Mutating a nanobody against a bacterial 2-hydroxyacid dehydrogenase domain protein

The target is a D-isomer specific 2-hydroxyacid dehydrogenase catalytic domain-containing protein from Pseudomonadota.

Target sequence, possibly a single domain: MSAKERVVFLDRATFTADDLPIPRFEHNWSEYPDTEAADIVPRLFWATTAITHACPIDAETIGQLHKLTRIVVTGPAKIDVEACAARGIVLQPLATSNGSGQALVSLLEAMVEAASSGAQS

Starting nanobody (VHH) sequence: EVQLLESGGGLVQPGGSLRLSCAASGFTVSDHYMSWVRQAPGKGPEWVSGIDAEDGETYYADSVKGRFTISRDNSKNTLYLQMNSLRAEDTAVYYCAKDEDDYNGRDIADYRGQGTLVTVSS

Co-folded model of the target and the binder:
């Protein structure tokens, strides 16, 4: 049985050095210190959840992705909101980053829980 | 230890064909999402093709659809890319890539081999 969530953090080095807690949902977790624009599609192709601080996710990128269901934005990354809406991708900013890994993981857990209960509209 | 070794590249004329191989060790190819990525001179990486571990469904970039076929041979633990109707624009170093490990992996991993050069020139 494969993992239910495939989480990819495109630019983990932009988040604080604090350890991130292990999420309590079934997952695969990949993280990269940073991601060049050309690496975004290859690295997100199999992801169900993307986390980005500054790496942009434009409509062309979204059009090439088949598995993505949510994007968590921790910084100024430019995300094509209309493309997300058209594909049913939930776009969620992390409120004011304070370097807390727990806040990020709690948000992810809440988003996964909401999706599993059928609360998405 | 995960290792990926690409081979099969070379010089070919436009319209020609090549088959690339990616011999894998340290993991079972059929258990993982696998991709081919290419990098043309002076450009960044471009995703080319992928195969879904769970259902074996294949995916292709629009630029290669109908010309390239991804496949795998479990008895040899090897991923393939059959490239037909090659064009000058296909000139690149081709890499196979393995998705990140299933473990709770805070590992920083970009599993690609050394690549194999494909040159399409008249």
């Amino acid at each position: 049985m494969s993992a239910k969530e495939r989480v990819v953090f495109l630019d983990r080095a932009t988040f604080t050095a604090d350890d991130l807690p292990i999420p309590r949902f079934e997952h695969n977790w990949s993280e990269y210190p940073d991601t060049e624009a050309a690496d975004i599609v290859p690295r997100l192709f199999w992801a169900t959840t993307a986390i980005t601080h500054a790496c942009p996710i434009d409509a062309e990128t979204i059009g090439q992705l088949h598995k993505l269901t949510r994007i968590v934005v921790t910084g100024p990354a430019k995300i094509d909101v209309e493309a997300c809406a058209a594909r049913g991708i939930v776009l969620q900013p992390l409120a004011t980053s304070n370097g807390s890994g727990q806040a990020l993981v709690s948000l992810l857990e809440a988003m996964v829980e909401a999706a599993s209960s059928g609360a998405q509209s | 230890e995960v290792q990926l070794l690409e081979s099969g590249g070379g010089l070919v004329q436009p319209g020609g064909s090549l088959r690339l191989s990616c011999a894998a060790s340290g993991f079972t190819v059929s258990d993982h999402y696998m991709s081919w990525v290419r990098q043309a001179p002076g450009k960044g990486p471009e995703w080319v093709s992928g195969i879904d571990a769970e259902d074996g469904e294949t995916y292709y970039a629009d630029s290669v659809k109908g010309r390239f076929t991804i496949s795998r041979d479990n008895s040899k633990n090897t991923l393939y890319l059959q490239m037909n109707s090659l064009r000058a624009e296909d000139t690149a170093v081709y890499y196979c890539a393995k998705d990140e490990d299933d473990y709770n992996g805070r590992d920083i991993a970009d599993y690609r081999g050394q690549g194999t050069l494909v040159t399409v020139s008249s």

Numbering runs sequentially along each chain and follows no antibody scheme. However plausible they look, all structures and binding effects here are computed, not measured.

The starting binder surrounds target W46 with Y33, S35, D52, Y59 and D99, while D52 and D99 also form salt bridges with target K67 and R6, respectively. Framework residues P45 and W47 rest against a target helix carrying A38, D39, P42 and F45. CDR3 follows the target strand from N28 to Y32, and its R106 reaches across to target L20 and P21. This design is the first baseline, the best design so far, from which each mutant is made and against which it is judged.

1. E57K leaves predicted binding about the same, and the baseline stays. Neither glutamate nor lysine at this CDR2 position holds a lasting contact with the target, which probably explains why the charge reversal is tolerated. Binder R106 loses its contacts with target P21 and W29 at no evident cost.

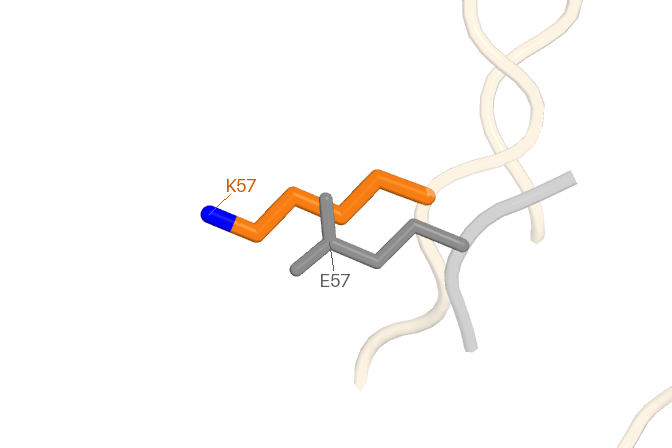
E57K, with no target residue near enough to draw; close-ups show the old side chain in gray, the new one in orange and target residues in blue. Dashes in these pictures mark polar contacts in a single prediction; some don't hold up in repeat predictions, and the text doesn't count them.

2. G50S+R106N gives a large predicted loss and is discarded. In the baseline, G50 only grazes target W46, whereas R106 lies against target L20, W29 and E31 and hydrogen-bonds to the backbone of target P21. The mutant cannot be placed reliably. Asparagine may lack the reach, or serine may crowd the interface.

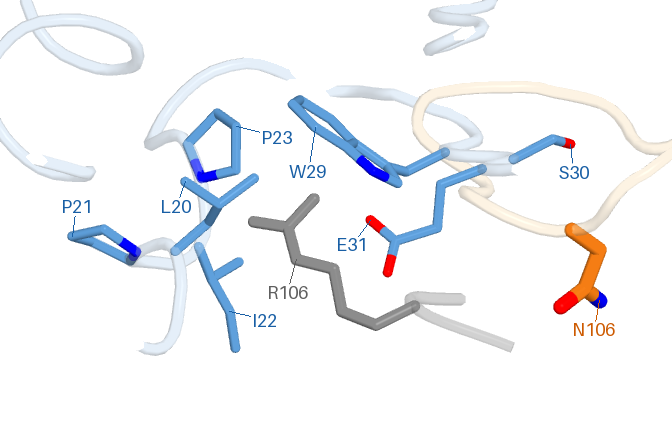
R106N overlaid on the earlier design's pose, with target L20, P21, W29 and E31.

3. E100N is predicted to boost binding and becomes the baseline. The glutamate only skims target R6 and S30. The asparagine hydrogen-bonds to the backbone of target W29 and, through its own backbone, to target N28, while binder N104 gains a bond to target H27. An amide can donate as well as accept hydrogen bonds, which may suit this strand better.

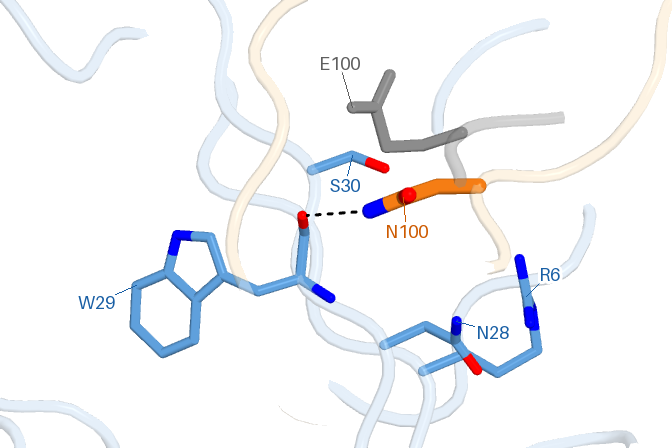
E100N beside target R6, N28, W29 and S30.

4. Y59F makes little predicted difference and is not kept. Phenylalanine sits against target F45, W46 and H66 just as tyrosine does, so the hydroxyl appears dispensable in this aromatic patch.

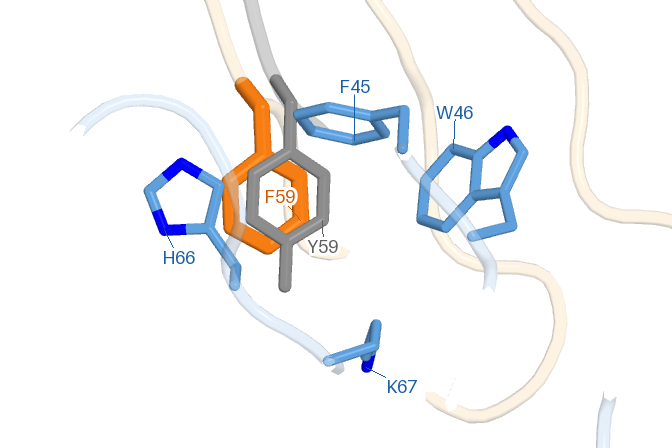
Y59F with target F45, W46, H66 and K67.

5. M34V+Y59V+R106M is expected to be a much weaker binder and is dropped. No dependable model of the complex emerges. M34 has only marginal contact with target W46, but the other mutations remove the ring facing the aromatic patch and the arginine that bonds to the backbone of target L20 and P21. Their separate effects are unknown.

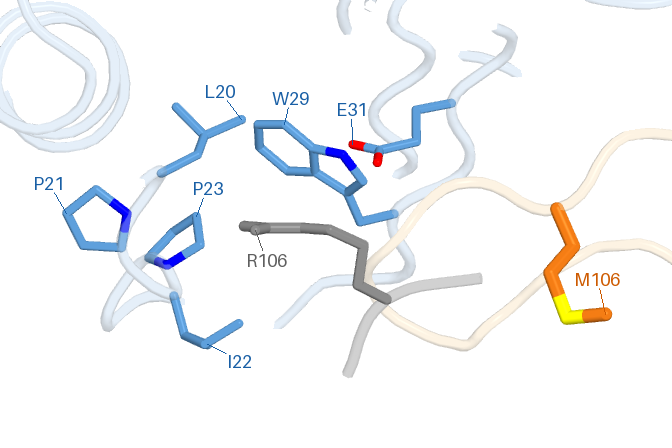
R106M superimposed on the earlier design's pose, near target L20, P21, W29 and E31.

6. With Y103H+I108K, predicted binding holds level, so the baseline stands. Position 103 gives up its hydrogen bond and packing with target E26, and binder R106 leaves target L20. Meanwhile, K108 settles against target E31 and binder D110 gains a salt bridge with target R43. These changes may offset one another.

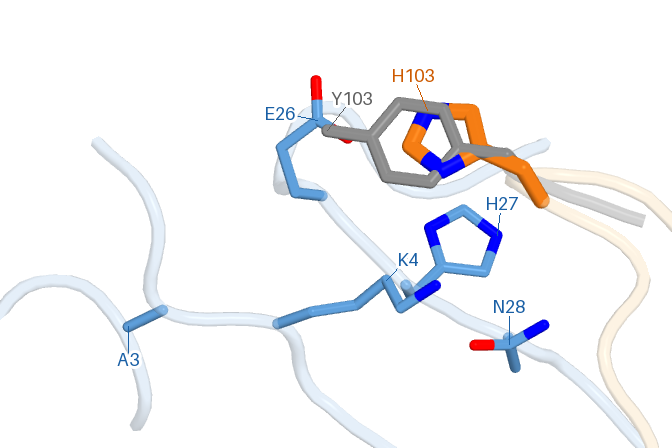
Y103H among target A3, K4, E26, H27 and N28.

7. Y59L is predicted to diminish binding sharply and is set aside. The tyrosine lies against target F45, W46 and H66, and with leucine the binder's placement becomes uncertain. Since phenylalanine is tolerated, this patch seems to need a flat aromatic ring, with hydrophobicity alone being insufficient.

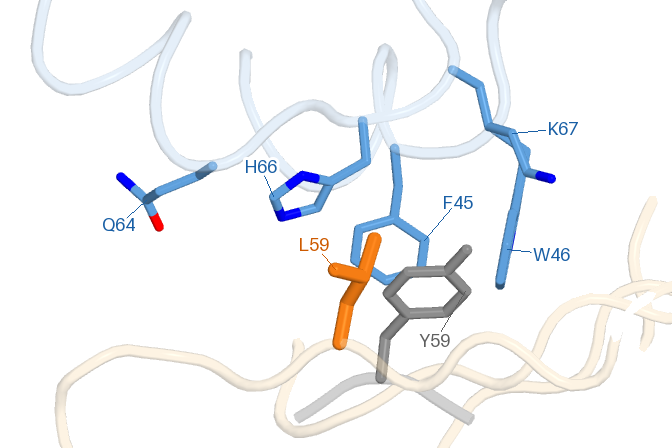
Y59L with target F45, W46, Q64, H66 and K67.

8. D101A+D110W brings a large predicted loss and is rejected. In the baseline, D101 just brushes target N28 and D110 hydrogen-bonds to target Y32. A bulky tryptophan may not fit there, but the mutant yields no trustworthy pose, and the alanine could also contribute.

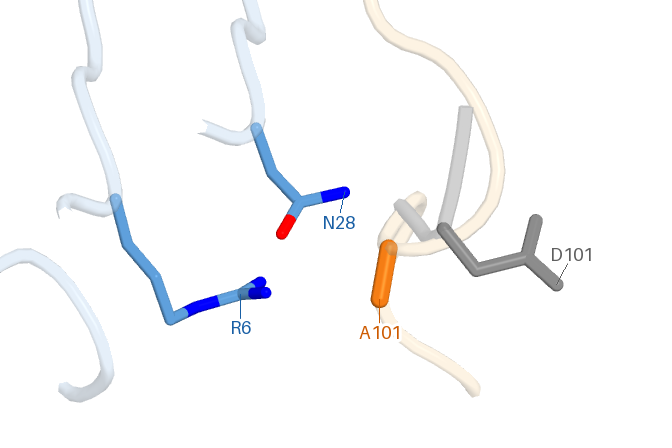
D101A near target R6 and N28.

9. For D52I+E54L, the prediction is a far weaker binder, and the baseline remains. E54 has no stable target contact, but D52 touches target W46 and pairs with target K67. Isoleucine cannot form that salt bridge, a plausible cause, although the mutant's pose is unresolved and neither mutation is tested alone.

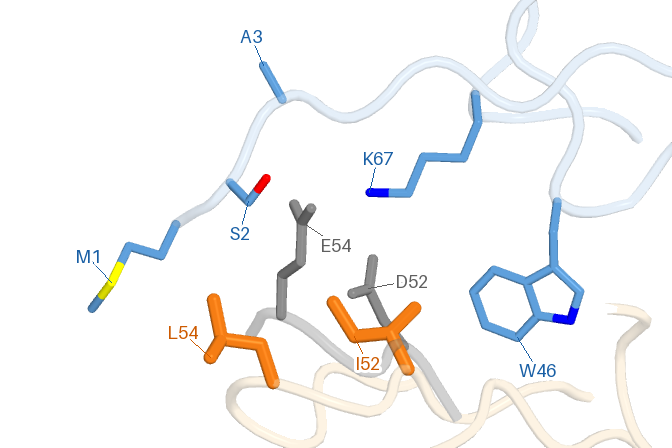
D52I+E54L with target M1, S2, A3, W46 and K67.

10. N104H is predicted to be roughly neutral and is not adopted. The asparagine packs against target H27 and hydrogen-bonds to both its backbone and its side chain, whereas the histidine keeps no persistent contact. The contacts do not explain why this costs so little.

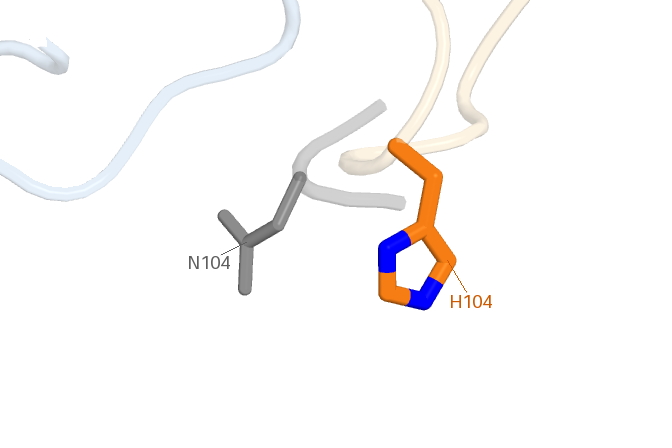
N104H, with the old binder overlaid on the new pose and no target residue close enough to draw.

11. Y103L yields a predicted gain and joins the baseline. Tyrosine's hydrogen bond and packing with target E26 give way to light contacts around target M1, A3 and E26 to N28. Elsewhere, binder Y33 meets target S2 and binder D101 pairs backbones with target M1, though binder R106 loses some packing. The smaller side chain may let the target's N-terminus settle closer.

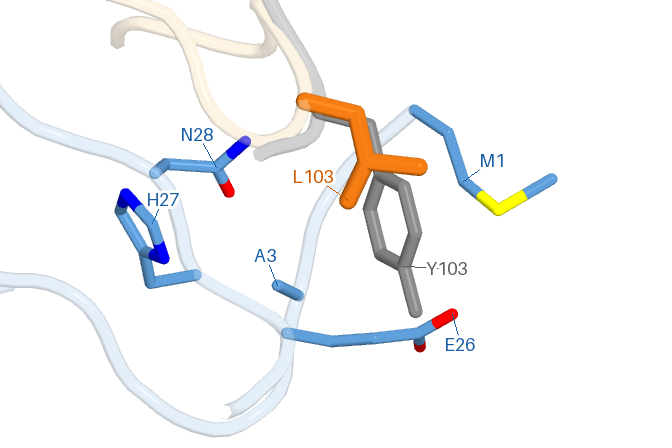
Y103L among target M1, A3, E26, H27 and N28.

12. D107G+A109G+D110M is expected to be a stronger binder, and all three mutations are carried forward. G107 preserves the backbone pairing with target W29 and E31, G109 adds a backbone hydrogen bond to target Y32, and M110 lightly touches target Y32, P42 and R43. Binder Y59 also reaches target K67. Glycine's flexibility or less negative charge near target E31 may help, but no single mutation can be credited.

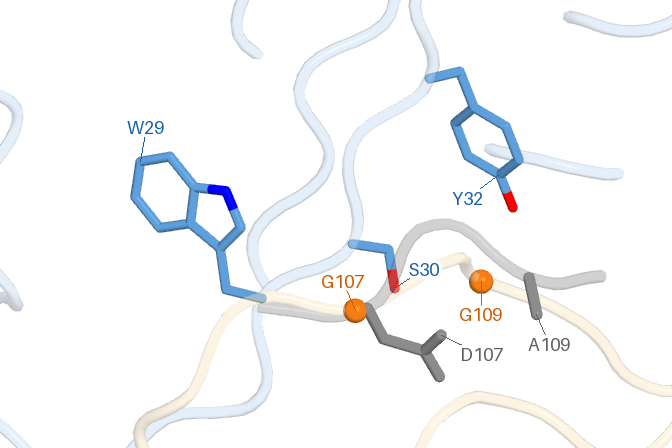
D107G+A109G alongside target W29, S30 and Y32.

13. S35G+N100H is predicted to diminish binding greatly and is discarded. H100 retains the asparagine's hydrogen bonds with target R6, W29 and S30, but G35 loses the serine's bond to target W46, and binder P45 parts from target A38. New contacts with target S2 and W46 do not compensate. The missing hydroxyl is a likely suspect, though it is not tested alone.

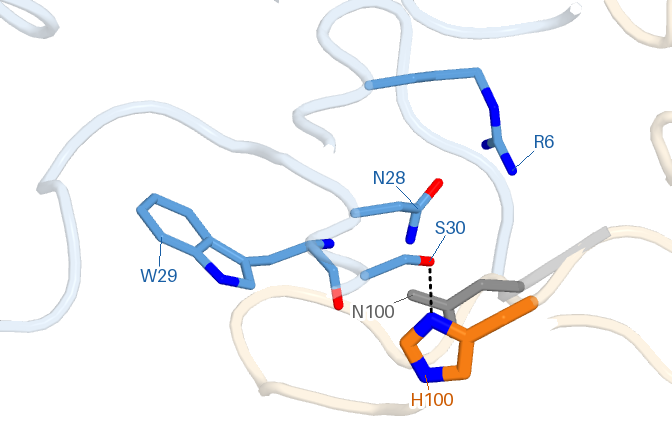
N100H beside target R6, N28, W29 and S30.

14. G109Q produces a predicted loss, so glycine stays. The backbone hydrogen bond to target Y32 disappears, and glutamine makes no lasting contact in return. Glycine may more easily adopt the shape that this bond requires, although alanine also forms it in the starting design.

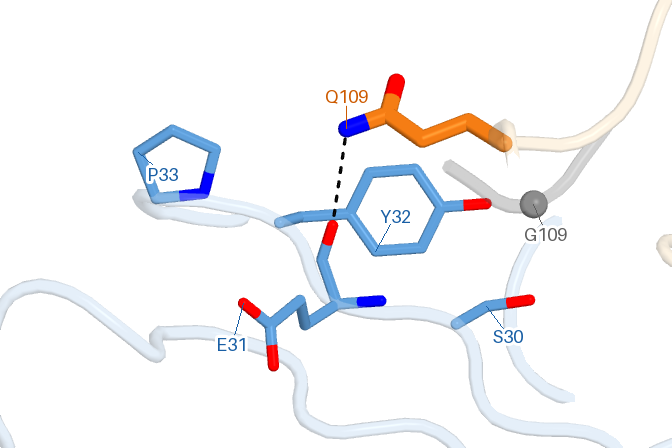
G109Q near target S30, E31, Y32 and P33.

15. S35T+L103I+R106A is expected to bind much more weakly and is dropped. T35 keeps the bond to target W46, and I103 still touches target E26 while adding target A3. A106 retains contact with target W29 but loses the arginine's bonds to the backbone of target L20 and P21 and its salt bridge with target E31. Backbone pairing with target M1 and E31 also lapses. Shortening the arginine is the likeliest, though unproven, cause.

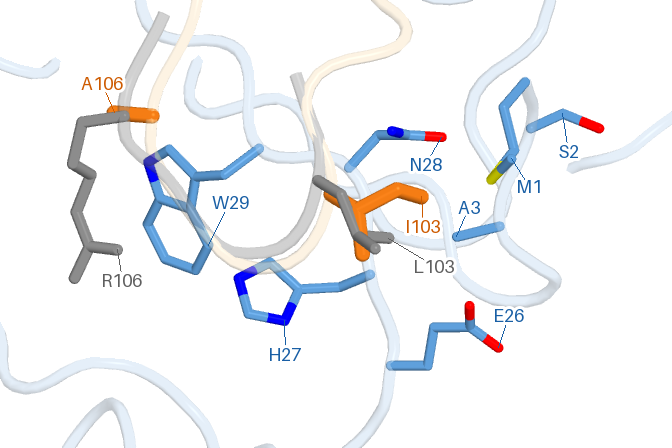
L103I+R106A with target M1, A3, E26, H27, N28 and W29.

16. Y33S+G107R+I108A leads to a steep predicted loss and is not kept. S33 still meets target W46 but no longer reaches target S2 or R6. R107 loses the backbone pairing with target W29 and E31, A108 loses packing against target Y32, and binder N100 lets go of target R6 and S30. With so much disrupted, the cause cannot be narrowed to one mutation.

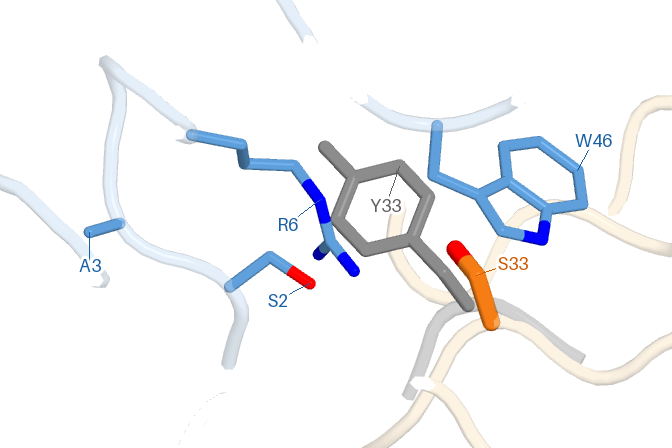
Y33S with target S2, A3, R6 and W46.

17. Under Y59I+G105P, predicted binding falls heavily, and the baseline holds. I59 still contacts the aromatic patch but loses target K67, while P105 loses glycine's faint contacts with target H27 and W29. Hydrogen bonds to target M1 and S30 also vanish, despite gains at target N28 and E31. The result fits a need for a ring at position 59, though proline may also distort CDR3.

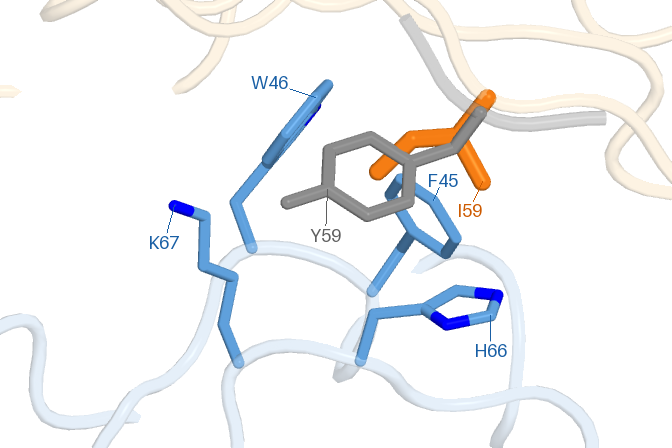
Y59I facing target F45, W46, H66 and K67.

18. G105R+I108K is predicted to boost binding and becomes the baseline. R105 only brushes target I22, H27 and W29, and K108 trades isoleucine's packing against target Y32 for glancing contacts with target E31 and Y32. Binder R106 shifts its packing from target I22 to E31. These contacts explain little, though added positive charge near that glutamate may help.

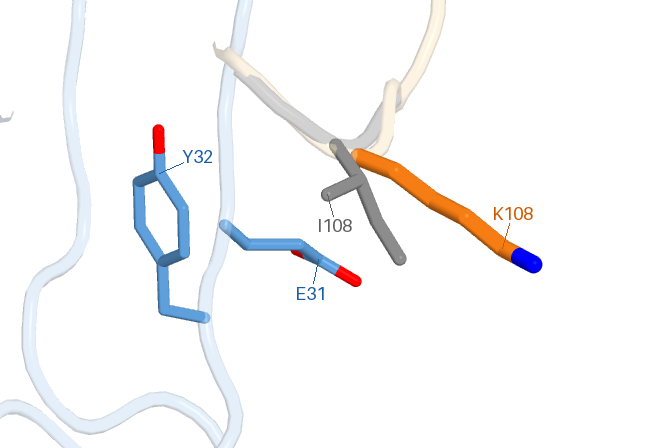
I108K next to target E31 and Y32.

The best design overall carries E100N+Y103L+G105R+D107G+I108K+A109G+D110M, all in CDR3. It is expected to be a far stronger binder than the starting design, and its interface is modelled with confidence.

Final sequence: EVQLLESGGGLVQPGGSLRLSCAASGFTVSDHYMSWVRQAPGKGPEWVSGIDAEDGETYYADSVKGRFTISRDNSKNTLYLQMNSLRAEDTAVYYCAKDNDDLNRRGKGMYRGQGTLVTVSS

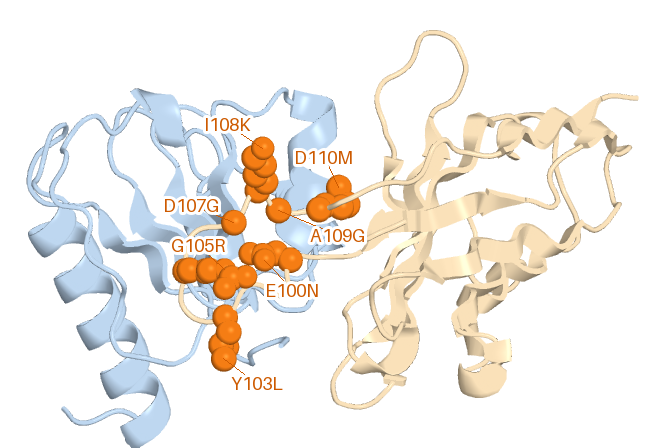
The whole final complex, with the target in pale blue, the binder in pale orange and side chains that differ from the start as orange spheres.

Against this target, the predictions favor preserving the binder residues around target W46. These include an aromatic ring at position 59, tyrosine at 33, a small hydroxyl-bearing side chain at 35, and aspartates at 52 and 99 to pair with target K67 and R6. The evidence is most direct at position 59, while the rest relies on contacts or combined mutations. Binder P45 and W47, never mutated, cover the neighboring target helix.

Along the target strand, the predictions favor a less acidic CDR3 that hydrogen-bonds to the target's backbone. That means asparagine at 100, leucine at 103 near the target's N-terminus, and arginine at 106 to reach target L20 and P21. Glycines at 107 and 109 with methionine at 110 are favored as a group, as are basic residues at 105 and 108. The predictions argue against aliphatic residues at 59, glutamine at 109, and combinations that remove the binder's R106, its Y33 ring, its hydroxyl at 35 or its charge at 52.